# Side-chain edits to a minibinder against a mosquito galectin

The binder covered a patch of a mosquito (Culicidae) galectin formed by β-strands and the loops beside them, where aromatic and aliphatic side chains lay among polar groups. Galectins are a family of sugar-binding proteins.

Target sequence: MSQLPVYNPPSPFLGFMPAGLGLYRKVVIRGKMTHDQFNINLQSGPNVNPRDDAPLHISIRPRDQVIVRNTYQFRSWGIEERHGGCPVQKRSYFDIQITVKPDTYSIAVNGCHFAEFAHRQPYASVRFVHIGEGAQVDAIVME

Starting binder, 74 residues: NNPKMKESFARGPGYVTQETAALFDRFAAQGVTTKAQLRAELRKRGLEPTEENLEFLYSLLEWFREQRAKRAAQ

Predicted complex (target, then binder):
Amino acid sequence: MSQLPVYNPPSPFLGFMPAGLGLYRKVVIRGKMTHDQFNINLQSGPNVNPRDDAPLHISIRPRDQVIVRNTYQFRSWGIEERHGGCPVQKRSYFDIQITVKPDTYSIAVNGCHFAEFAHRQPYASVRFVHIGEGAQVDAIVME
Amino acid sequence: NNPKMKESFARGPGYVTQETAALFDRFAAQGVTTKAQLRAELRKRGLEPTEENLEFLYSLLEWFREQRAKRAAQ
């Protein structure tokens, strides 16, 4: 079954992962910010308006010095996790790695561990990745 | 038929447009269930996938069929 990688996709981007996520596998997103914010959503379906359930939502906001992590289910946002600041600089290159662990997503930013996000929905339900406007992505890879 | 569908095929495995997703949801609704049927529907629209791309697209169709089956069971 073919999976990522994708190189230089248009923005916004929607990817289908036929095999979904795998334990200790990672989704790697590399690119450059072009605006003040962009979002990464690991989603259970392809829709964005209204958005399908998104077990992991990451919103990168250098201007606000925050990377917001949340979940989206039943057309509702969960409680945000906002700690840790924002190691991504405005208009700068980034490398975001999301590793699936038994109890969490482990998030690394620019080669350094950033945060753990506990599963609030099963990671096995994720079949799509959506990257919103605000970044020019160079690569999306499943490792 | 449309440029967004051709763009999806040109980028290869892993890439899906919103238009492609909507089309495949309709294929599932219309009862498309086999790889041969999927290929036939794509050919009606002037699209000729490689065998590799057809495997990927069939997996996408299977996902939409699964979602519709789940909704019908609710």

Nothing here was measured: every structure and outcome is a prediction. At each step, a script edited the best binder so far, called the working design, and the variant was compared with it.

## 1. E52D + E55Q

These edits shortened binder Glu52 and removed the charge of Glu55, both in helix 4. The starting design had no reliable placement on the target, so neither glutamate had known partners. Predicted affinity was essentially unchanged, and the pair was not kept. Neither new side chain found a lasting contact.

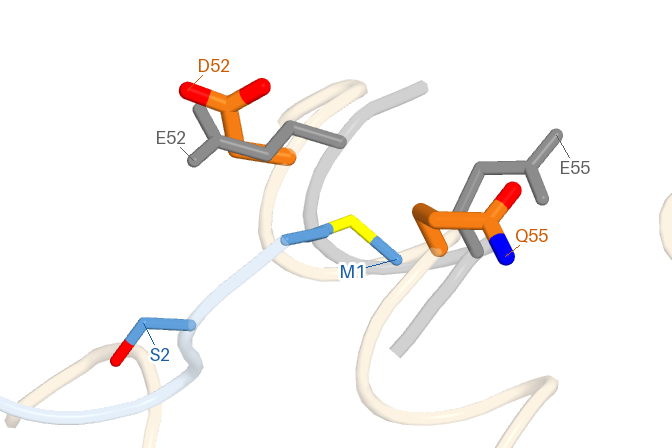
E52D + E55Q near target Met1 and Ser2, with old side chains in gray, new ones in orange and target residues in blue. Dashes in these pictures mark polar contacts in a single prediction; the text goes by what most predictions agree on, which may be fewer bonds.

## 2. R11V + W63Q

Binder loop residue Arg11 became valine and helix 4 residue Trp63 became glutamine, neither having had assignable contacts. The modelled interface deteriorated, and both edits were dropped. The binder's placement remained uncertain, leaving no structural explanation.

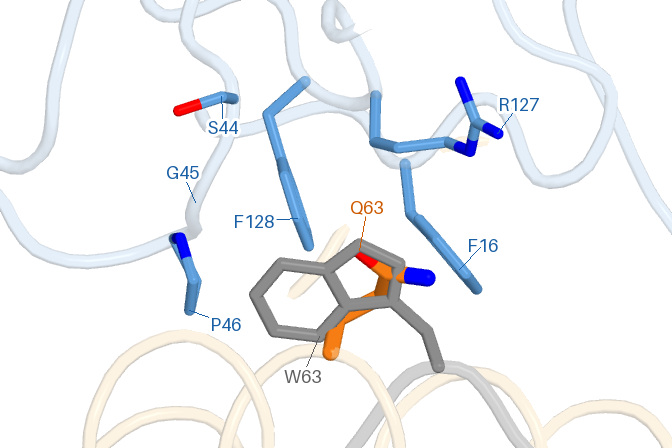
W63Q with target Phe16, Ser44, Pro46, Arg127 and Phe128.

## 3. Q18R

Binder Gln18 in helix 2, also without defined partners, was replaced by the longer, positively charged arginine. This was predicted to weaken binding and was discarded. No dependable model of the complex emerged to show why.

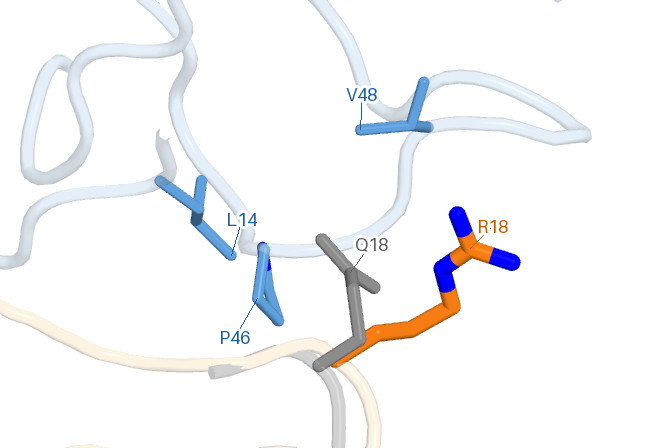
Q18R with target Leu14, Pro46 and Val48.

## 4. F56L

Leucine replaced binder Phe56 in helix 4, whose contacts were still unknown. Predicted affinity stayed about level, so phenylalanine remained. Leu56 lay against target Phe16 and Pro18, a chemically reasonable setting for a nonpolar side chain, though it brought no clear gain.

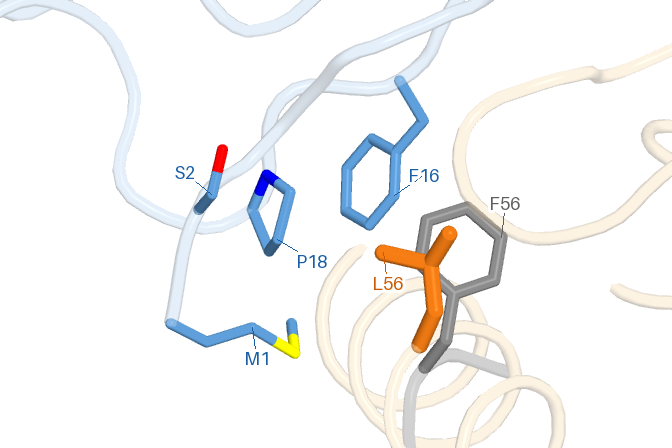
F56L with target Met1, Ser2, Phe16 and Pro18.

## 5. P13T + W63E

Threonine replaced binder loop residue Pro13, and glutamate replaced Trp63; neither original had an established contact. Predicted affinity decreased, and the pair was rejected. The complex was again too uncertain to interpret.

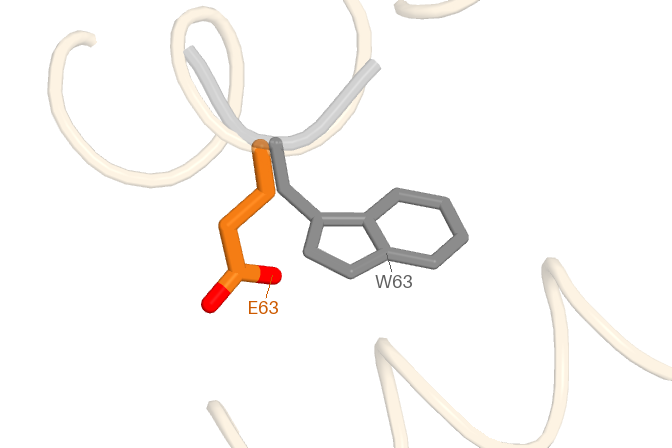
W63E, with the old binder laid onto the new pose and no target residue near enough to draw.

## 6. W63Y

Binder Trp63, still lacking defined partners, was exchanged for the smaller aromatic tyrosine. The modelled interface improved greatly, and this variant became the working design.

The binder now had a well-defined position. Tyr63 nestled against target Phe16, Arg127 and Phe128 and hydrogen-bonded to the backbone of target Ser44. A single six-membered ring probably suited a space that fitted tryptophan poorly, while offering nonpolar surface that glutamine and glutamate lacked.

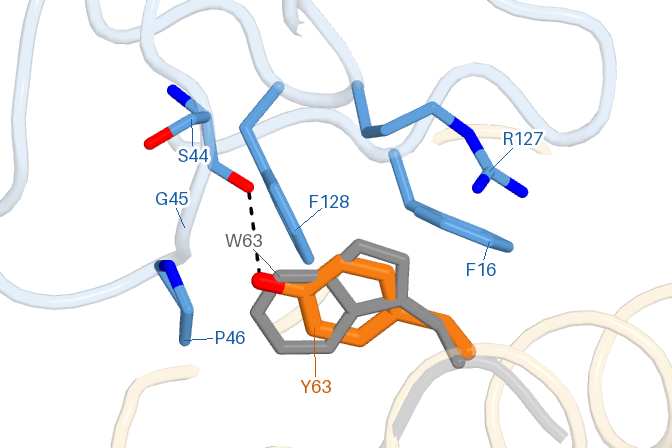
W63Y with target Phe16, Ser44, Pro46, Arg127 and Phe128.

## 7. Q18R + A21K

Both edits put positive charges into binder helix 2, where Gln18 hydrogen-bonded to the backbone of target Pro46 and Ala21 rested against that proline. Predicted affinity decreased sharply, and neither was kept. The binder lost its defined placement. Long, charged side chains may have crowded this target loop, although their separate effects were unresolved.

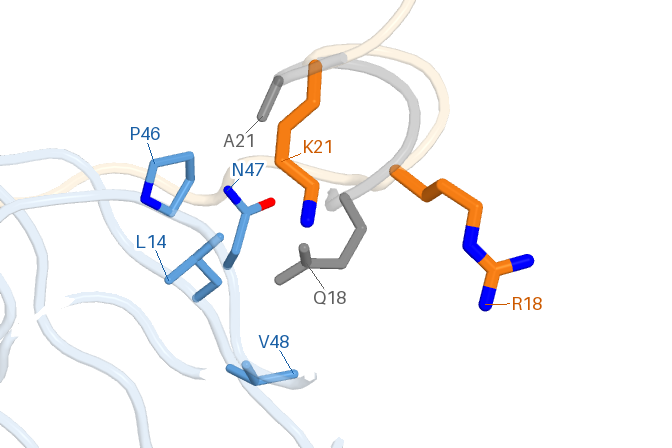
Q18R + A21K with target Leu14, Pro46, Asn47 and Val48.

## 8. R11G + F56W

Binder Arg11, which lay against target Pro10, became glycine, and Phe56, which contacted target Phe16 and Pro18, became tryptophan. The pair was predicted to weaken binding greatly and was discarded. The variant could not be positioned reliably. A looser loop, an oversized ring, or both could have been responsible.

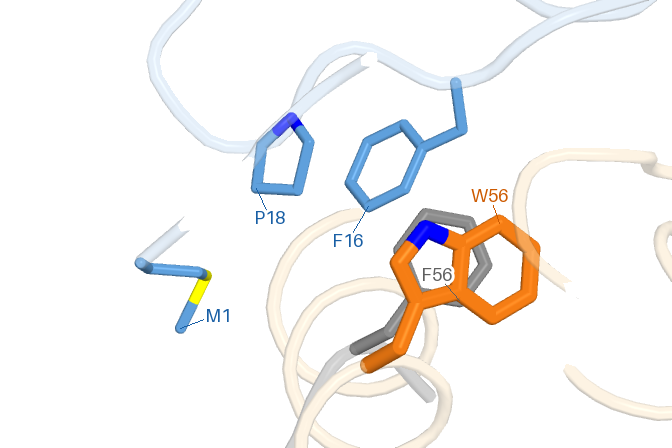
F56W with target Met1, Phe16 and Pro18.

## 9. F56L + L60Y

These edits moved an aromatic ring along binder helix 4. Phe56 had touched target Phe16 and Pro18, and Leu60 had touched target Phe16 and Phe128. The modelled interface deteriorated markedly, so the working design stood.

Tyr60 kept both partners, but Leu56 reached only target Pro18. The bulkier tyrosine may have disturbed the fit around target Phe16. The neutral result for F56L in step 4 came from a binder without Tyr63, so it did not rule out a cost here.

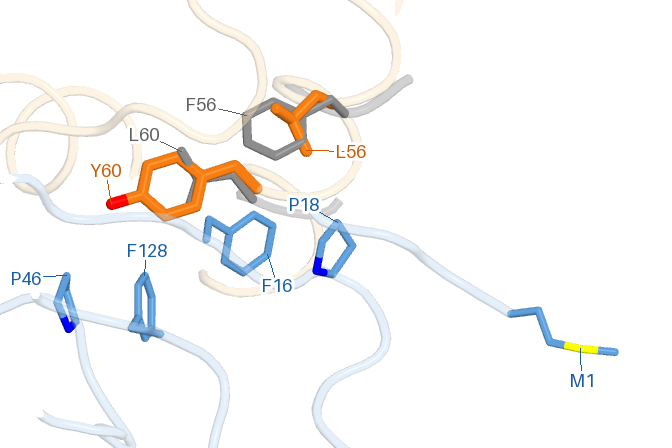
F56L + L60Y with target Met1, Phe16, Pro18, Pro46 and Phe128.

## 10. S59Y + L60M

Tyrosine replaced binder Ser59, which sat against target Phe16 and Pro18, and methionine replaced Leu60, the neighbour of target Phe16 and Phe128. A large decrease in predicted affinity followed, and the edits were dropped. No trustworthy placement remained. There may have been too little room for tyrosine, though the flexible methionine could also have contributed.

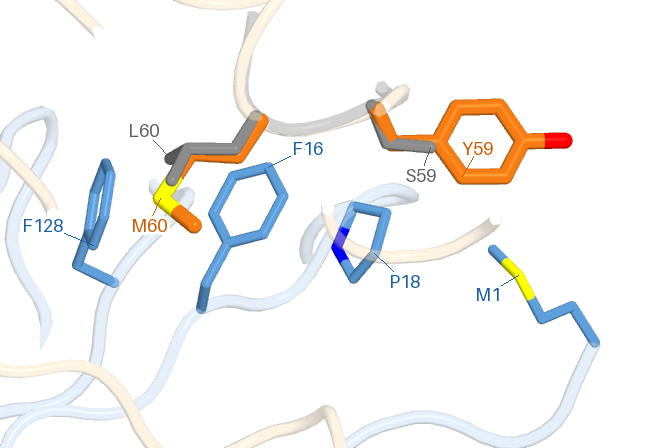
S59Y + L60M with target Met1, Phe16, Pro18 and Phe128.

## 11. Y63F

This edit removed the hydroxyl from binder Tyr63, which contacted target Phe16, Arg127 and Phe128 and hydrogen-bonded to the target Ser44 backbone. The modelled interface was about as good as before, and tyrosine stayed. Phe63 kept the same ring contacts without the hydrogen bond, suggesting that the ring supplied most of the benefit in step 6.

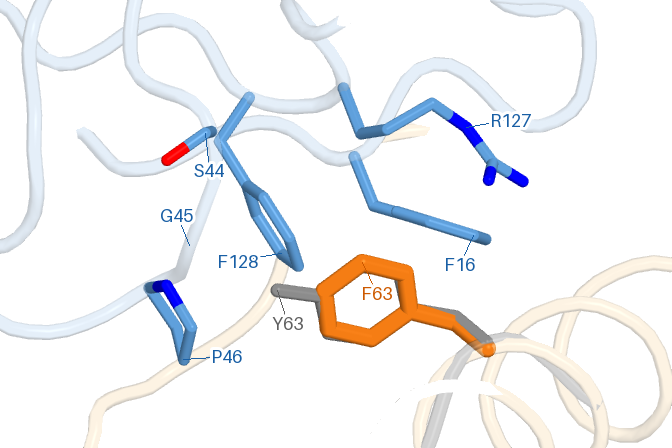
Y63F with target Phe16, Ser44, Pro46, Arg127 and Phe128.

## 12. G14A

A methyl group was added at binder Gly14, a loop residue joined to target Phe16 by a backbone-to-backbone hydrogen bond. The edit was predicted to weaken binding severely and was rejected. Because the bond survived, the contacts did not explain the loss. The loop may have needed a backbone conformation favorable to glycine, or lacked space for a side chain.

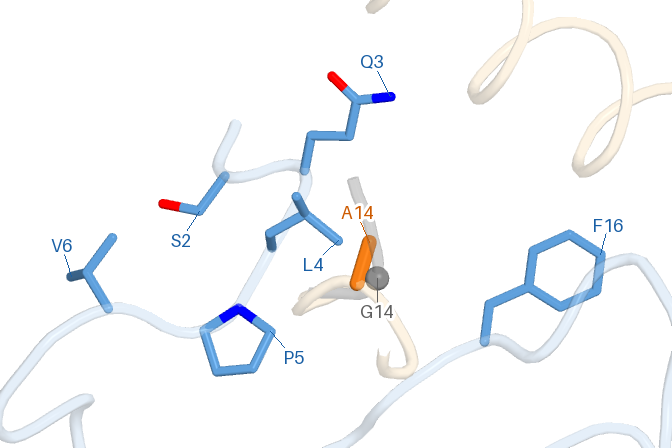
G14A with target Ser2, Gln3, Leu4, Pro5, Val6 and Phe16.

## 13. P13S

Serine replaced binder Pro13, which only grazed target Val6. Predicted affinity decreased steeply, and proline was retained. Ser13 brushed target Gln3 and Val6, too minor a change to account for the result. Proline restricts the backbone, so it may have held the loop in a useful shape.

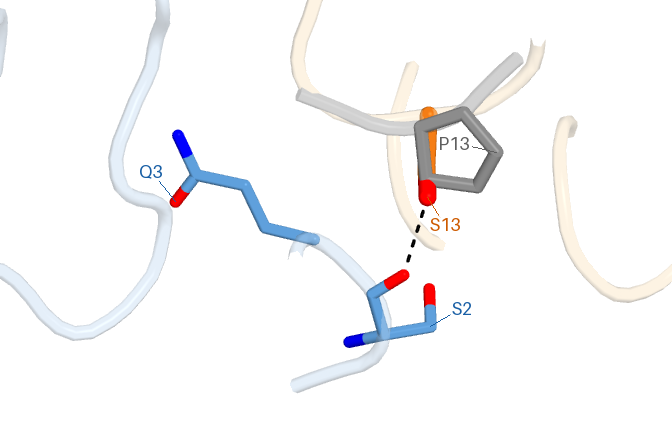
P13S with target Ser2 and Gln3.

## 14. R11Q + N53Q

Glutamine replaced both binder Arg11, which leaned on target Pro10, and Asn53 in helix 4, which had no persistent target contact. Predicted affinity increased, and both edits entered the working design. Gln11 still touched target Pro10 and Gln53 still had no regular partner, so the contacts explained little. Removing a charge or stabilizing the helix might have helped.

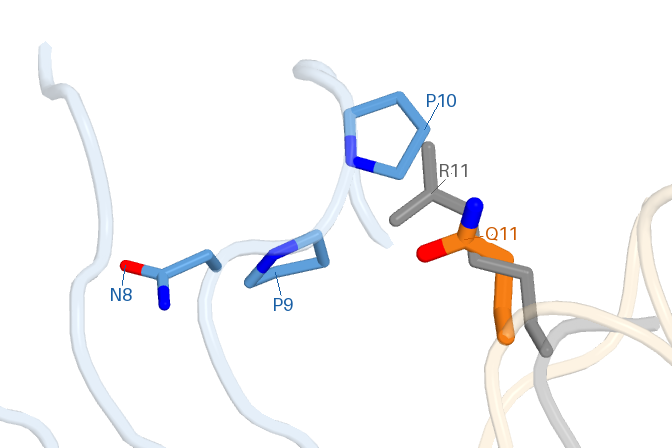
R11Q with target Asn8, Pro9 and Pro10.

## 15. V16I + L47S

Binder loop residue Val16, which contacted target Leu14 and Phe16 and shared a backbone hydrogen bond with that leucine, became isoleucine. Binder Leu47, in another loop and without a stable target contact, became serine. Together they were predicted to strengthen binding, and both were carried forward.

Ile16 kept the valine's interactions and also reached target Phe128, while Ser47 skimmed target Met1. The binder shifted: its Gln11 left target Pro10 and formed a backbone-to-backbone hydrogen bond with target Met142, and its Pro13 settled against target Phe13 and Gly15. Fuller packing and a reseated loop plausibly explained the gain, but neither edit was tested alone.

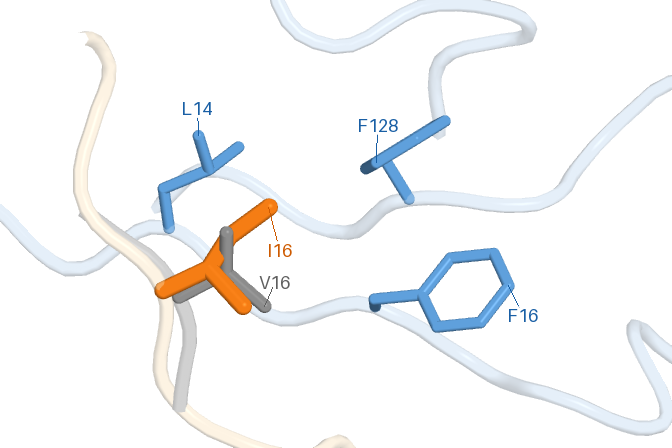
V16I with target Leu14, Phe16 and Phe128.

## 16. P13A + A21I

Alanine replaced binder Pro13, by now surrounded by target Phe13, Gly15, Val129, Ile140 and Met142. Isoleucine replaced binder Ala21 beside target Pro46. The modelled interface deteriorated, and the pair was set aside.

The binder moved, leaving Ala13 in only slight contact with target Phe16 and Met17. Binder Ile21 and now Tyr63 touched target Pro46, but binder Gln18 and Phe64 lost their interactions with it, and the Gln11 bond to target Met142 disappeared. Loss of the proline's fit or added bulk at position 21 could have driven the movement.

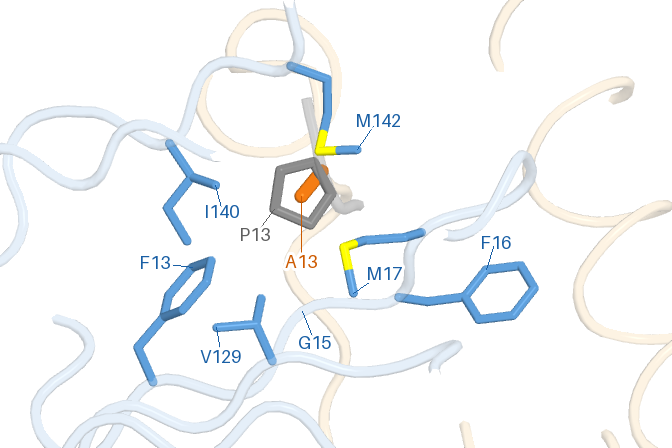
P13A with target Phe13, Gly15, Phe16, Met17, Val129, Ile140 and Met142.

## 17. Q18M + S47L

Binder Gln18, hydrogen-bonded to the target Pro46 backbone, became methionine, and Ser47, lightly touching target Met1, reverted to leucine. Predicted affinity decreased, so neither edit was adopted.

Met18 traded the hydrogen bond for contacts with target Leu14, Pro46 and Asn47, and Leu47 had no lasting partner. The contacts that binder Gln11 and Pro13 had gained in step 15 vanished. This hinted that Ser47 supported that arrangement, although the edit at position 18 confounded the comparison.

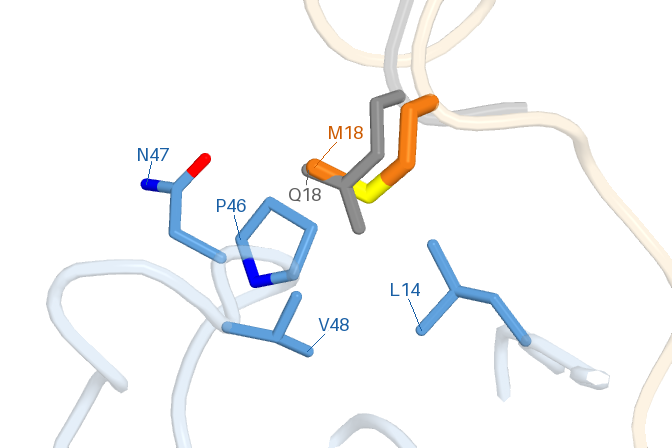
Q18M with target Leu14, Pro46, Asn47 and Val48.

## 18. Q11H + L60I

Histidine replaced binder Gln11, whose backbone bonded to that of target Met142, and isoleucine replaced Leu60, which contacted target Phe16 and Phe128. These edits were predicted to weaken binding and were not kept.

His11 lost the hydrogen bond and merely brushed target Leu4 and Met142. Ile60 no longer reached target Phe128, and binder Ser59 parted from target Phe16. Branching closer to the backbone may have spoiled the helix's fit, but either edit could have carried the cost.

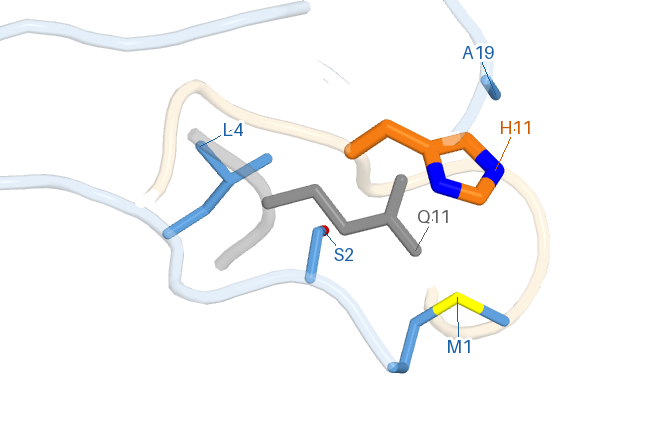
Q11H with target Met1, Ser2, Leu4 and Ala19.

## 19. Y15V + S59V

Valine replaced binder loop residue Tyr15, which lay against target Pro10 and Phe13, and Ser59, which adjoined target Phe16 and Pro18. The modelled interface deteriorated, leaving the working design unchanged.

Both valines kept those partners, and Val15 added contact with target Val6 and a backbone hydrogen bond to target Ser2. The contacts therefore did not explain the decline. The lost aromatic surface, or valine's poor fit in a helix, may have outweighed the additions.

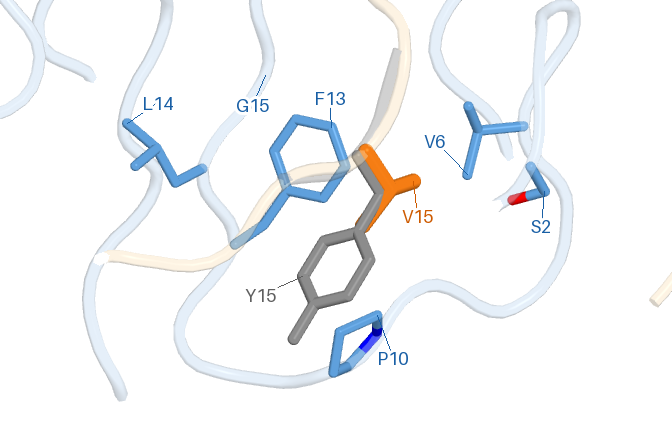
Y15V with target Ser2, Val6, Pro10, Phe13, Leu14 and Gly15.

## The final design and the target's preferences

The best design came from step 15 and carried R11Q + V16I + L47S + N53Q + W63Y. Its interface was modelled with confidence, and its predicted affinity was far above that of the start.

Final binder: NNPKMKESFAQGPGYITQETAALFDRFAAQGVTTKAQLRAELRKRGSEPTEEQLEFLYSLLEYFREQRAKRAAQ

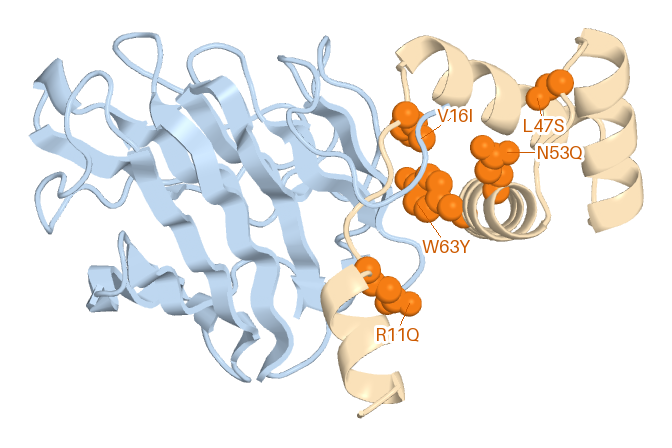
The final complex, with the target in pale blue, the binder in pale orange and side chains that differ from the start as orange spheres.

The predictions favored close, nonpolar coverage of target Phe16 and Phe128 by binder helix 4. The clearest preference was for tyrosine or phenylalanine at binder position 63, rather than tryptophan. Binder Phe56, a small Ser59 and Leu60 completed this face. Binder Leu57 against target Met1, Phe64 against target Pro46 and a salt bridge from Glu66 to target Arg127 were present but untested.

They also favored a binder loop running along the target strand from Phe13 to Phe16, with Pro13 and Gly14 preserved, aromatic Tyr15, and aliphatic Ile16 reaching target Phe128. Backbone hydrogen bonds from binder positions 11, 14 and 16 secured this loop, and Ser47 may have helped indirectly. Beside target Pro46, the preferred binder residues were a neutral, hydrogen-bonding Gln18 and a small Ala21.

On this evidence, the changes to avoid were replacing binder Pro13 or Gly14, adding positive charge near target Pro46, and introducing larger rings at binder positions 56, 59 or 60, with the last warning resting entirely on paired edits.